Nanobody mutations against a phage protein

Target, a phage protein: MTDYEDDQLKEENARNQRDMAQREIDDIRFVMSSEQGRRVVWSVLEKGRVFSAISPMDAMAMAFNEGQRNLALELFQRVMAHCPEQYLKMAKEASEQE

Starting nanobody, numbered sequentially along its chain: QVQLQESGGGSVQAGGSLRLSCVASGSSLDIAVMDWYRQAPGKQRELVAGILEGETTFYGDFVKGRFTISRDNAKNTVYLQMDSLKPEDTAVYYCAALVRISERKFELYWGHGTQVTVSS

A model of the two together, with the target as the first chain:
Amino acid sequence: MTDYEDDQLKEENARNQRDMAQREIDDIRFVMSSEQGRRVVWSVLEKGRVFSAISPMDAMAMAFNEGQRNLALELFQRVMAHCPEQYLKMAKEASEQE
Amino acid sequence: QVQLQESGGGSVQAGGSLRLSCVASGSSLDIAVMDWYRQAPGKQRELVAGILEGETTFYGDFVKGRFTISRDNAKNTVYLQMDSLKPEDTAVYYCAALVRISERKFELYWGHGTQVTVSS
Repeated sequence: MTDYEDDQLKEENARNQRDMAQREIDDIRFVMSSEQGRRVVWSVLEKGRVFSAISPMDAMAMAFNEGQRNLALELFQRVMAHCPEQYLKMAKEASEQE
Repeated sequence: QVQLQESGGGSVQAGGSLRLSCVASGSSLDIAVMDWYRQAPGKQRELVAGILEGETTFYGDFVKGRFTISRDNAKNTVYLQMDSLKPEDTAVYYCAALVRISERKFELYWGHGTQVTVSS
């Protein structure tokens, strides 16, 4: 009885985690589906210096910049994991300056 | 101008391994991202792997730990070690590079592709 109730709780929690994971996928795909969304994402990646070489600097400045970089890298990795074709569009849009 | 040249493709039996290389050439290369994509006939192009200048890597879901990307910045070369190959890995593999042209401007370059064929 207690083991059966524990198994049912574990199954419900597993289902909830799968649903939350799918929502995160759907959300990043939604954001990346428009040029406006891609421009917003691109601006965050630039601010986080995702596409820049790491520069030597004092330890305090390095820790701050690495913090910003790590946050932006998480966003970039979500894009590449779920909508890499939209990354290609985003990169091309950034190269076509008008 | 930047030119990308893939090499290392070929035919292999299922369970085998191949190592792809992509060499970038050109003046003043500032390569932010190097990626591998693949496309099989009648299928959509898909990301295989990518690597940033700072060694952050990412992989397509289907890779499941079978492939490893690495980068030699001194040679402007990216490698894709492909192990435990399956017939569904058969495709043309393309190298892509996102190159910083100026402070805010980037250009995306592609190689010509290299064929990988995995027979059962």

All structures and outcomes here are computed predictions, and none is an experimental measurement.

1. The first trial makes F58V/K105Q in the starting design. The binder's CDR2 residue Phe58 packs against target Phe76 and Met80, while its CDR3 residue Lys105 only grazes Ser95 and Gln97. Think of the pair as a large downgrade to predicted binding. No reliable pose emerges. Phe58 has more contact to lose, making it the likelier cause.

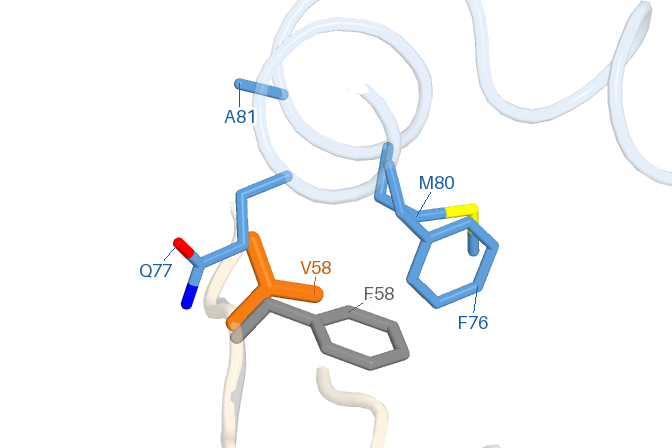
F58V overlaid on the earlier pose near target Phe76, Gln77 and Met80, with the old side chain gray, the new one orange and target residues blue. Dashes in these pictures mark polar contacts in a single prediction; only those that persist from model to model count as bonds in the text.

2. V33Y/E53A changes Val33 in CDR1, which rests on target Phe51, and Glu53 in CDR2, which meets target Ala53. Our calculations predict stronger binding, and this becomes the baseline. Tyr33 extends from Phe51 to target Phe76, Met80 and Tyr87, while the new alanine makes no lasting contact. Binder Leu52, Thr56 and Phe58 also gain packing. The ring's reach across a hydrophobic patch may help, though either mutation could be responsible.

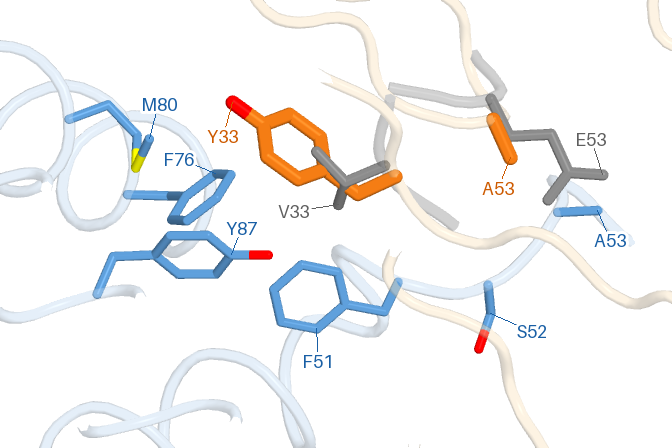
V33Y/E53A beside target Phe51, Ala53, Phe76, Met80 and Tyr87.

3. Y33H/F58D/E107H replaces both binder rings on target Phe76 and Met80, along with a CDR3 glutamate that brushes Ser95. Adding these mutations should make binding much weaker. The model finds no dependable pose. A more polar ring and a carboxylate probably suit this hydrophobic surface poorly.

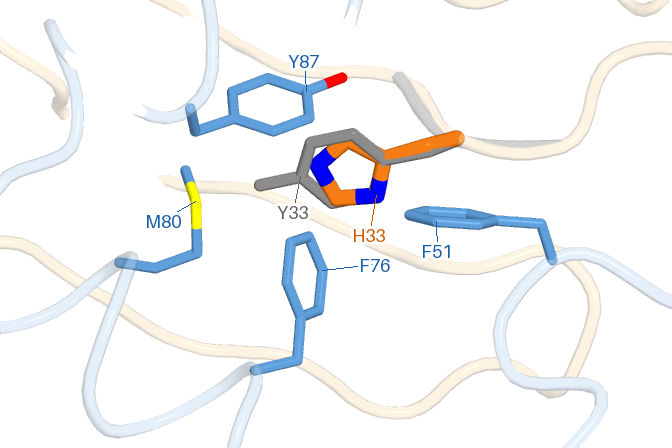
Y33H overlaid on the earlier pose near target Phe51, Phe76, Met80 and Tyr87.

4. A32M/L52W/K105D alters Ala32, which lies against target Phe51, Leu52, which covers Val50, Phe51 and Phe76, and the lightly engaged Lys105. This binder is predicted to engage the target far less tightly than the baseline does. Its placement is uncertain. Enlarging two neighbors of target Phe51 may crowd the site, but the charge reversal could also contribute.

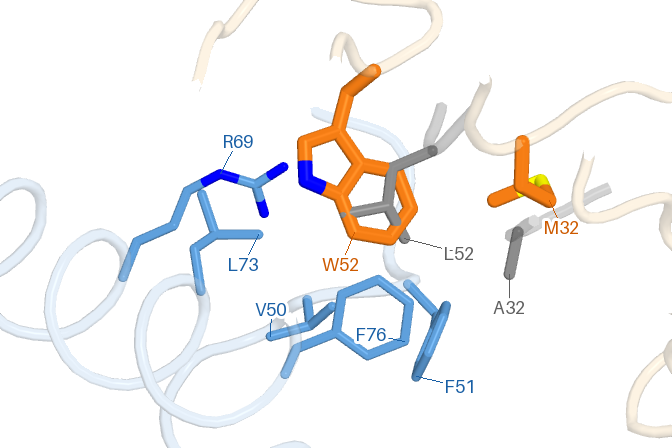
L52W and A32M near target Val50, Phe51 and Phe76.

5. D35S/K105W/F106P changes Asp35 in CDR1, which skims target Met80 and Tyr87, along with Lys105 and Phe106, whose ring sits on target Trp42 and Phe51. Grafting these onto the baseline greatly loosens its predicted grip. The pose shifts: Trp105 lies against target Trp42, Leu45, Phe51, Tyr87 and Ala91, Pro106 retains Phe51, and Ser35 has no steady partner. Binder Tyr33 leaves Phe51 and Tyr87, and Tyr37 leaves Leu88. The new packing apparently cannot repay the disruption.

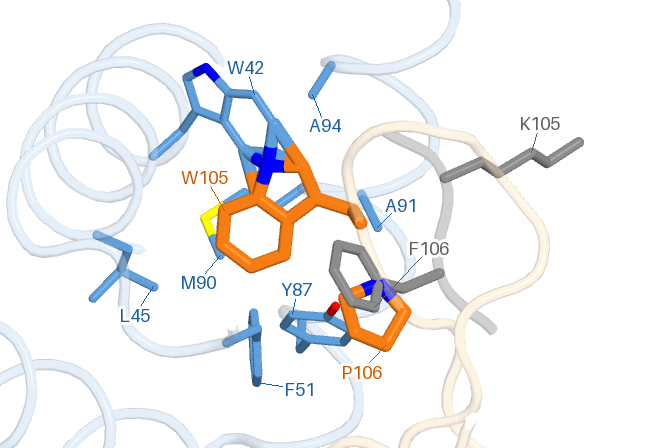
K105W/F106P near target Trp42, Phe51 and Tyr87, with the old binder overlaid on the new pose.

6. D35R/F58V alters Asp35, at the edge of target Met80 and Tyr87, and Phe58, which covers Phe76, Gln77 and Met80. The modelled result is a major downgrade to binding, with no trustworthy pose. Val58 recurs from trial 1 with a different partner, strengthening the suspicion that it is too small here.

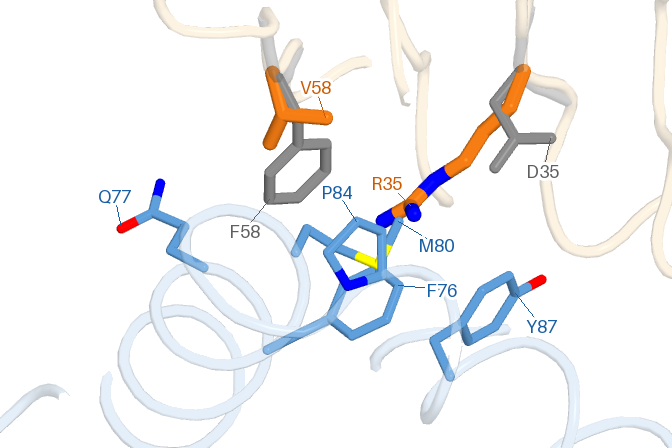
F58V and D35R overlaid on the earlier pose near target Phe76, Met80 and Tyr87.

7. R100L/F106G changes two CDR3 residues: Arg100 hydrogen-bonds to target Ser52 and the Phe51 backbone, and Phe106 packs on Trp42 and Phe51. Our screen predicts much weaker binding. No pose is convincing. Leucine's side chain cannot hydrogen-bond and glycine offers no side chain, so CDR3 plausibly loses much of its hold.

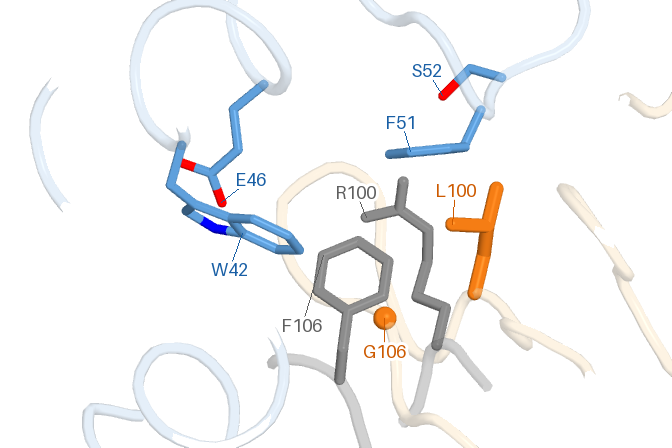
F106G and R100L near target Trp42, Phe51 and Ser52.

8. F58M/L98R/E107S changes Phe58 on the target's Phe76 patch, Leu98 in CDR3 on Phe51, and Glu107 beside Ser95. With these added, binding should be far weaker. Met58 keeps the same partners, Arg98 moves to target Trp42 and Ala91, and Ser107 loses touch. Placing a charge among hydrophobic residues may be costly, but the contacts alone do not explain so large a drop.

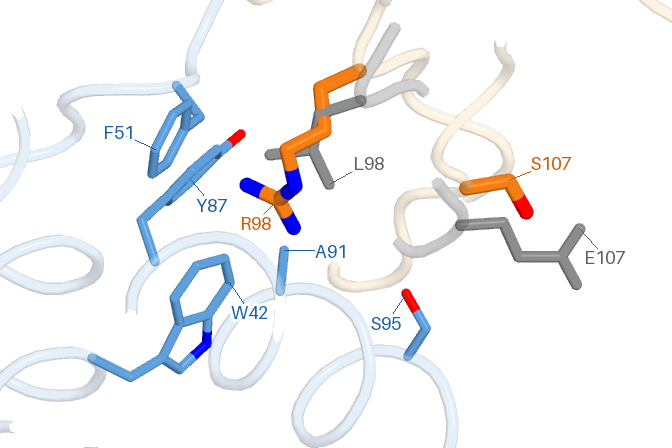
L98R and E107S near target Trp42, Phe51, Ala91 and Ser95.

9. Y33I/F106R replaces Tyr33, which spans the target's hydrophobic patch, and Phe106, on Trp42 and Phe51. The variant is expected to bind less tightly than the baseline. Arg106 forms a salt bridge with target Glu46 and retains Phe51, but Ile33 touches only Phe76, and binder Arg100 loses its hydrogen bonds. Those losses may outweigh the new charge pair.

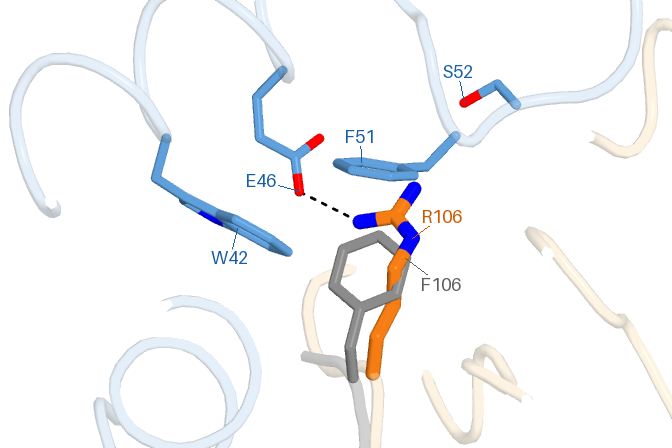
F106R near target Trp42, Glu46 and Phe51.

10. A32G/F106R/E107R changes Ala32 on target Phe51, Phe106 on Trp42 and Phe51, and Glu107 near Ser95. Grafting them on improves the predicted grip, and this design becomes the baseline. Arg106 packs against Trp42 and Phe51, forms a salt bridge with Glu46 and hydrogen-bonds to the Phe51 backbone. Arg107 settles on Ser95, while Gly32 only brushes Phe51. Binder Leu98 gains Trp42, though Arg100 loses its backbone bond. Arginine's long stem and charged tip seem suited to this aromatic and acidic site, but credit belongs to the whole set.

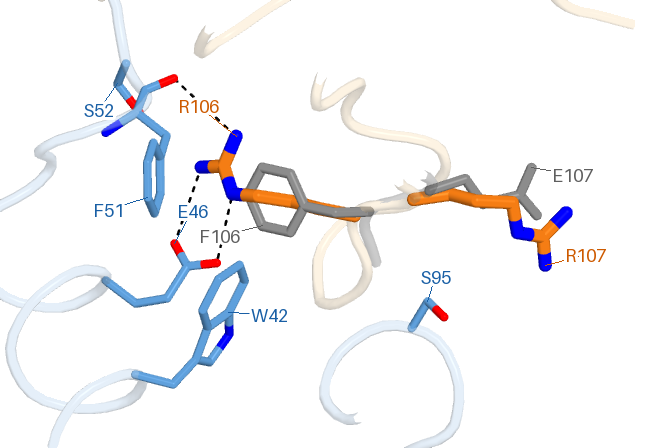
F106R and E107R near target Trp42, Glu46, Phe51 and Ser95.

11. G32Y/A53E/F58I changes binder Gly32 and Ala53, both lightly touching the target's Phe51 loop, and Phe58, now on Phe76 and Gln77. Count this as a downgrade to predicted binding. Tyr32 covers the loop, Glu53 reaches target Ile54 and Arg69, and Ile58 adds Met80. However, binder Arg106 loses packing on Glu46 and Phe51, and Tyr33 leaves Met80. The new contacts may come at the expense of better ones.

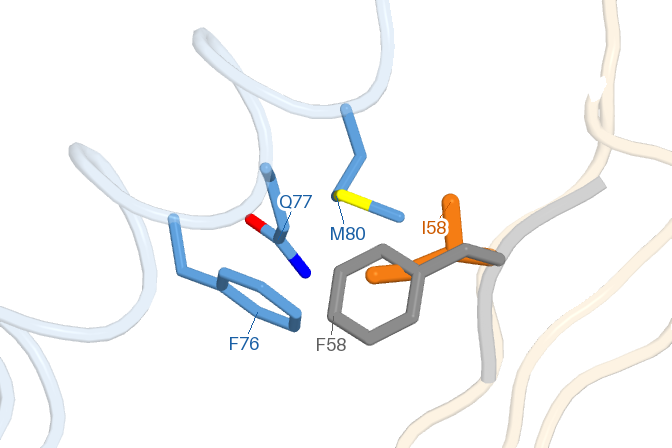
F58I beside target Phe76, Gln77 and Met80.

12. G32Y/F58W enlarges Gly32, near target Phe51, and Phe58, on Phe76 and Gln77. The calculations predict a steep weakening of binding and give no reliable pose. Tyr32 still allowed a pose in trial 11, so tryptophan's bulk is a suspect, although position 53 also differs.

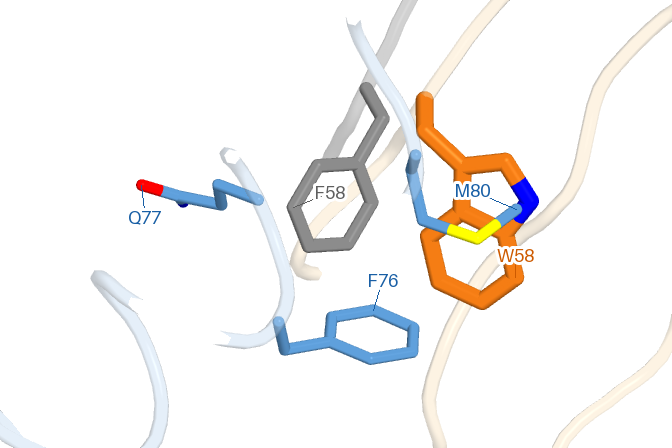
F58W beside target Phe76, Gln77 and Met80.

13. E55G/K105R changes Glu55 in CDR2, which has no steady target partner, and Lys105, which now packs on target Ser95 and hydrogen-bonds to the Ser95 and Gln97 backbones. Adding the pair should leave binding about the same, and the baseline stays. Gly55 remains out of contact, and Arg105 keeps the Ser95 bond. Either basic side chain seems adequate here.

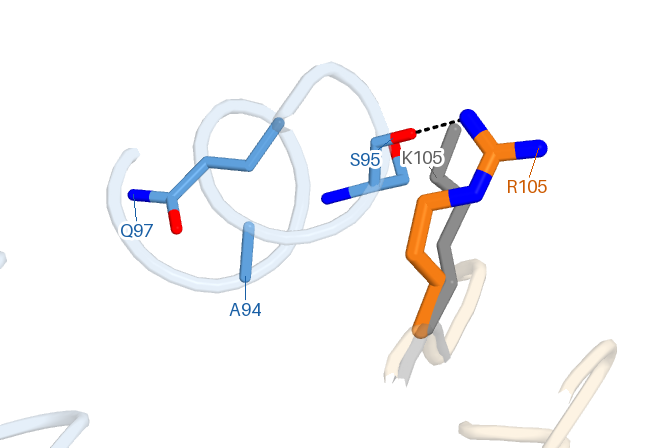
K105R near target Ala94, Ser95 and Gln97.

14. D35H/L52R/L98P alters Asp35 near target Tyr87, Leu52 on Val50, Phe51 and Phe76, and Leu98 on Trp42 and Phe51. This binder is modelled as holding less tightly than the baseline. His35 packs on Tyr87, but Pro98 loses Trp42. Arg52 bonds to the Val50 backbone, gives up both phenylalanines and approaches target Arg69. Binder framework Arg45 also loses its salt bridge to Glu85. Charge repulsion and lost aromatic packing are plausible causes.

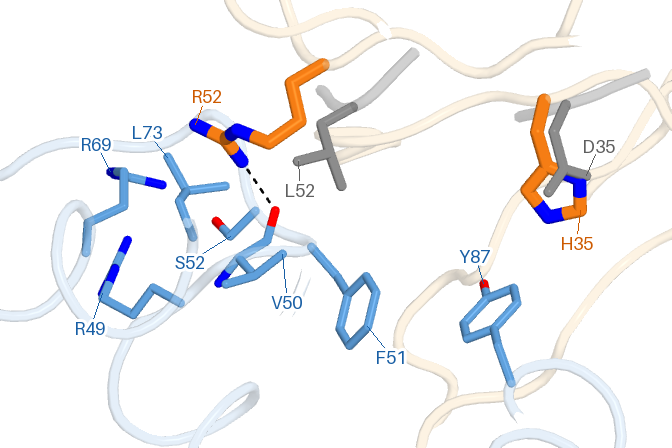
L52R and D35H near target Val50, Phe51, Arg69 and Tyr87.

15. Y33V/K105R reverts Tyr33, on target Phe51, Phe76, Met80 and Tyr87, and changes Lys105, bonded to Ser95 and Gln97. Grafting these on leaves the predicted grip essentially unchanged, so the baseline is kept. Val33 touches only Phe51, while Arg105 keeps the Ser95 bond and gains a salt bridge to target Glu98. That bridge may offset the lost packing, or Tyr33 may matter less than its contacts suggest.

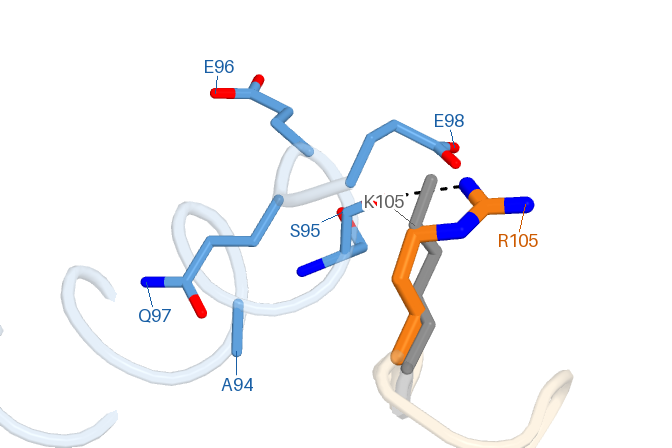
K105R near target Ser95, Gln97 and Glu98.

16. T56S/F58Y/R106H changes Thr56 in CDR2, grazing target Leu73, Phe58 on Phe76 and Gln77, and Arg106 on Trp42, Glu46 and Phe51. Regard the set as a step down in predicted binding. Ser56 and Tyr58 largely preserve the old contacts, but His106 keeps only Trp42, and the binder's Arg45 bridge disappears. Shorter and mostly uncharged, histidine probably cannot replace arginine's link to Glu46.

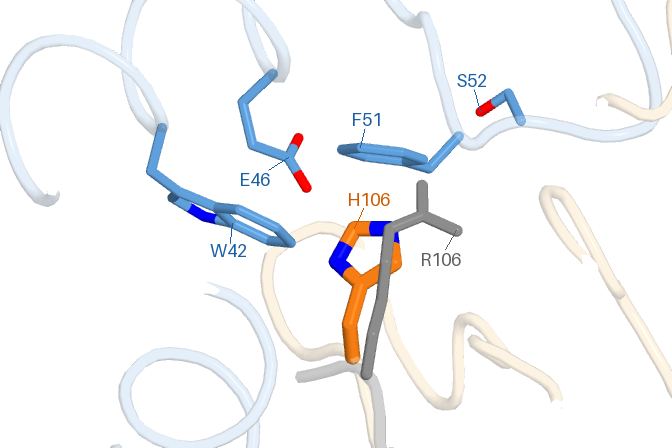
R106H near target Trp42, Glu46 and Phe51.

17. D35E/K105E/R107I alters Asp35 near target Tyr87, and Lys105 and Arg107, both on Ser95. Our screen predicts much weaker binding. Glu35 packs on Tyr87 and Ile107 stays on Ser95, but Glu105 loses the backbone hydrogen bonds. The binder's Arg45 bridge and Arg106's bond to Phe51 also vanish. A carboxylate cannot donate to backbone carbonyls, and the target's acidic tail may repel it.

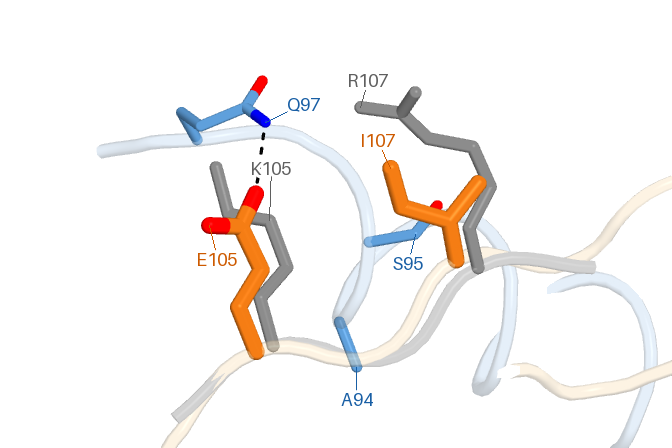
K105E and R107I near target Ala94, Ser95 and Gln97.

18. G32A/Y33I/R106Y changes Gly32 beside target Phe51, Tyr33 across the hydrophobic patch, and Arg106, paired with Glu46. Adding these should make binding weaker. Ala32 packs on Phe51, and Ile33 keeps its predecessor's partners except Met80. Tyr106 rests on Trp42 and Phe51 but lacks the salt bridge and the bond to the Phe51 backbone. Their loss may contribute, as in trial 16.

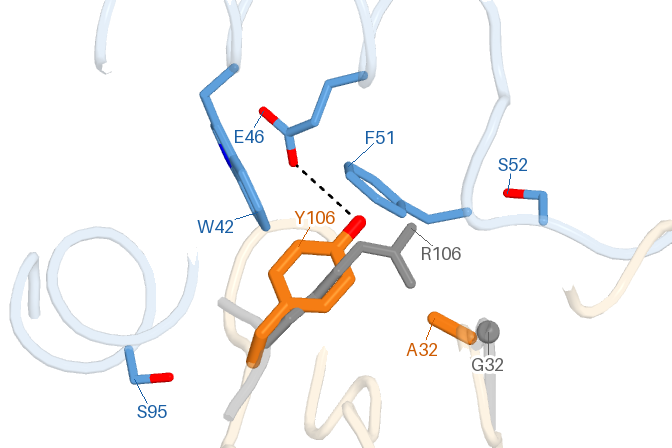
R106Y and G32A near target Trp42, Glu46 and Phe51.

The best design comes from trial 10 and carries A32G/V33Y/E53A/F106R/E107R. It has a confidently modelled interface and is predicted to bind more tightly than the start.

Final sequence: QVQLQESGGGSVQAGGSLRLSCVASGSSLDIGYMDWYRQAPGKQRELVAGILAGETTFYGDFVKGRFTISRDNAKNTVYLQMDSLKPEDTAVYYCAALVRISERKRRLYWGHGTQVTVSS

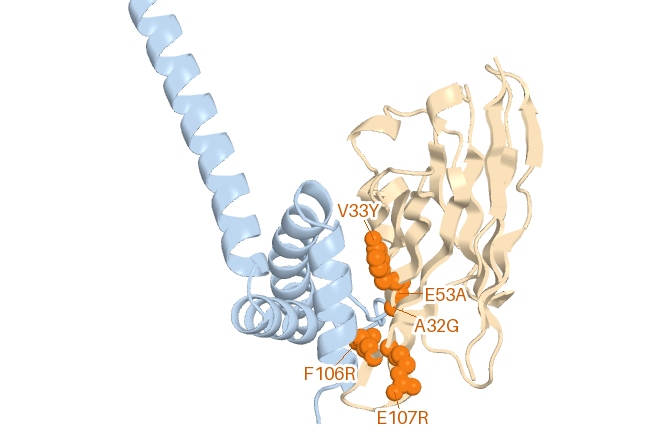
The final complex, with the target pale blue, the binder pale orange and side chains that differ from the start as orange spheres.

The predictions favor hydrophobic cover for target Phe51, Phe76 and Met80, supplied by binder Tyr33, Leu47, Leu52, Phe58 and Leu98. Every variant replacing Phe58, Leu52 or Leu98 fares worse, though always with other mutations present. Position 33 is less strict, since valine holds level when paired with Arg105. In the framework, Tyr37 and Trp110 cover target Leu88, and Arg45 pairs with Glu85.

In CDR3, the predictions favor basic side chains: arginine at 106 to span target Trp42, Glu46 and Phe51, lysine or arginine at 105 for the backbone around Ser95, and arginine at 107 alongside. They lean against bulk at binder position 32, charges at 52, 58 or 98, acids at 105, and new contacts that displace the established packing.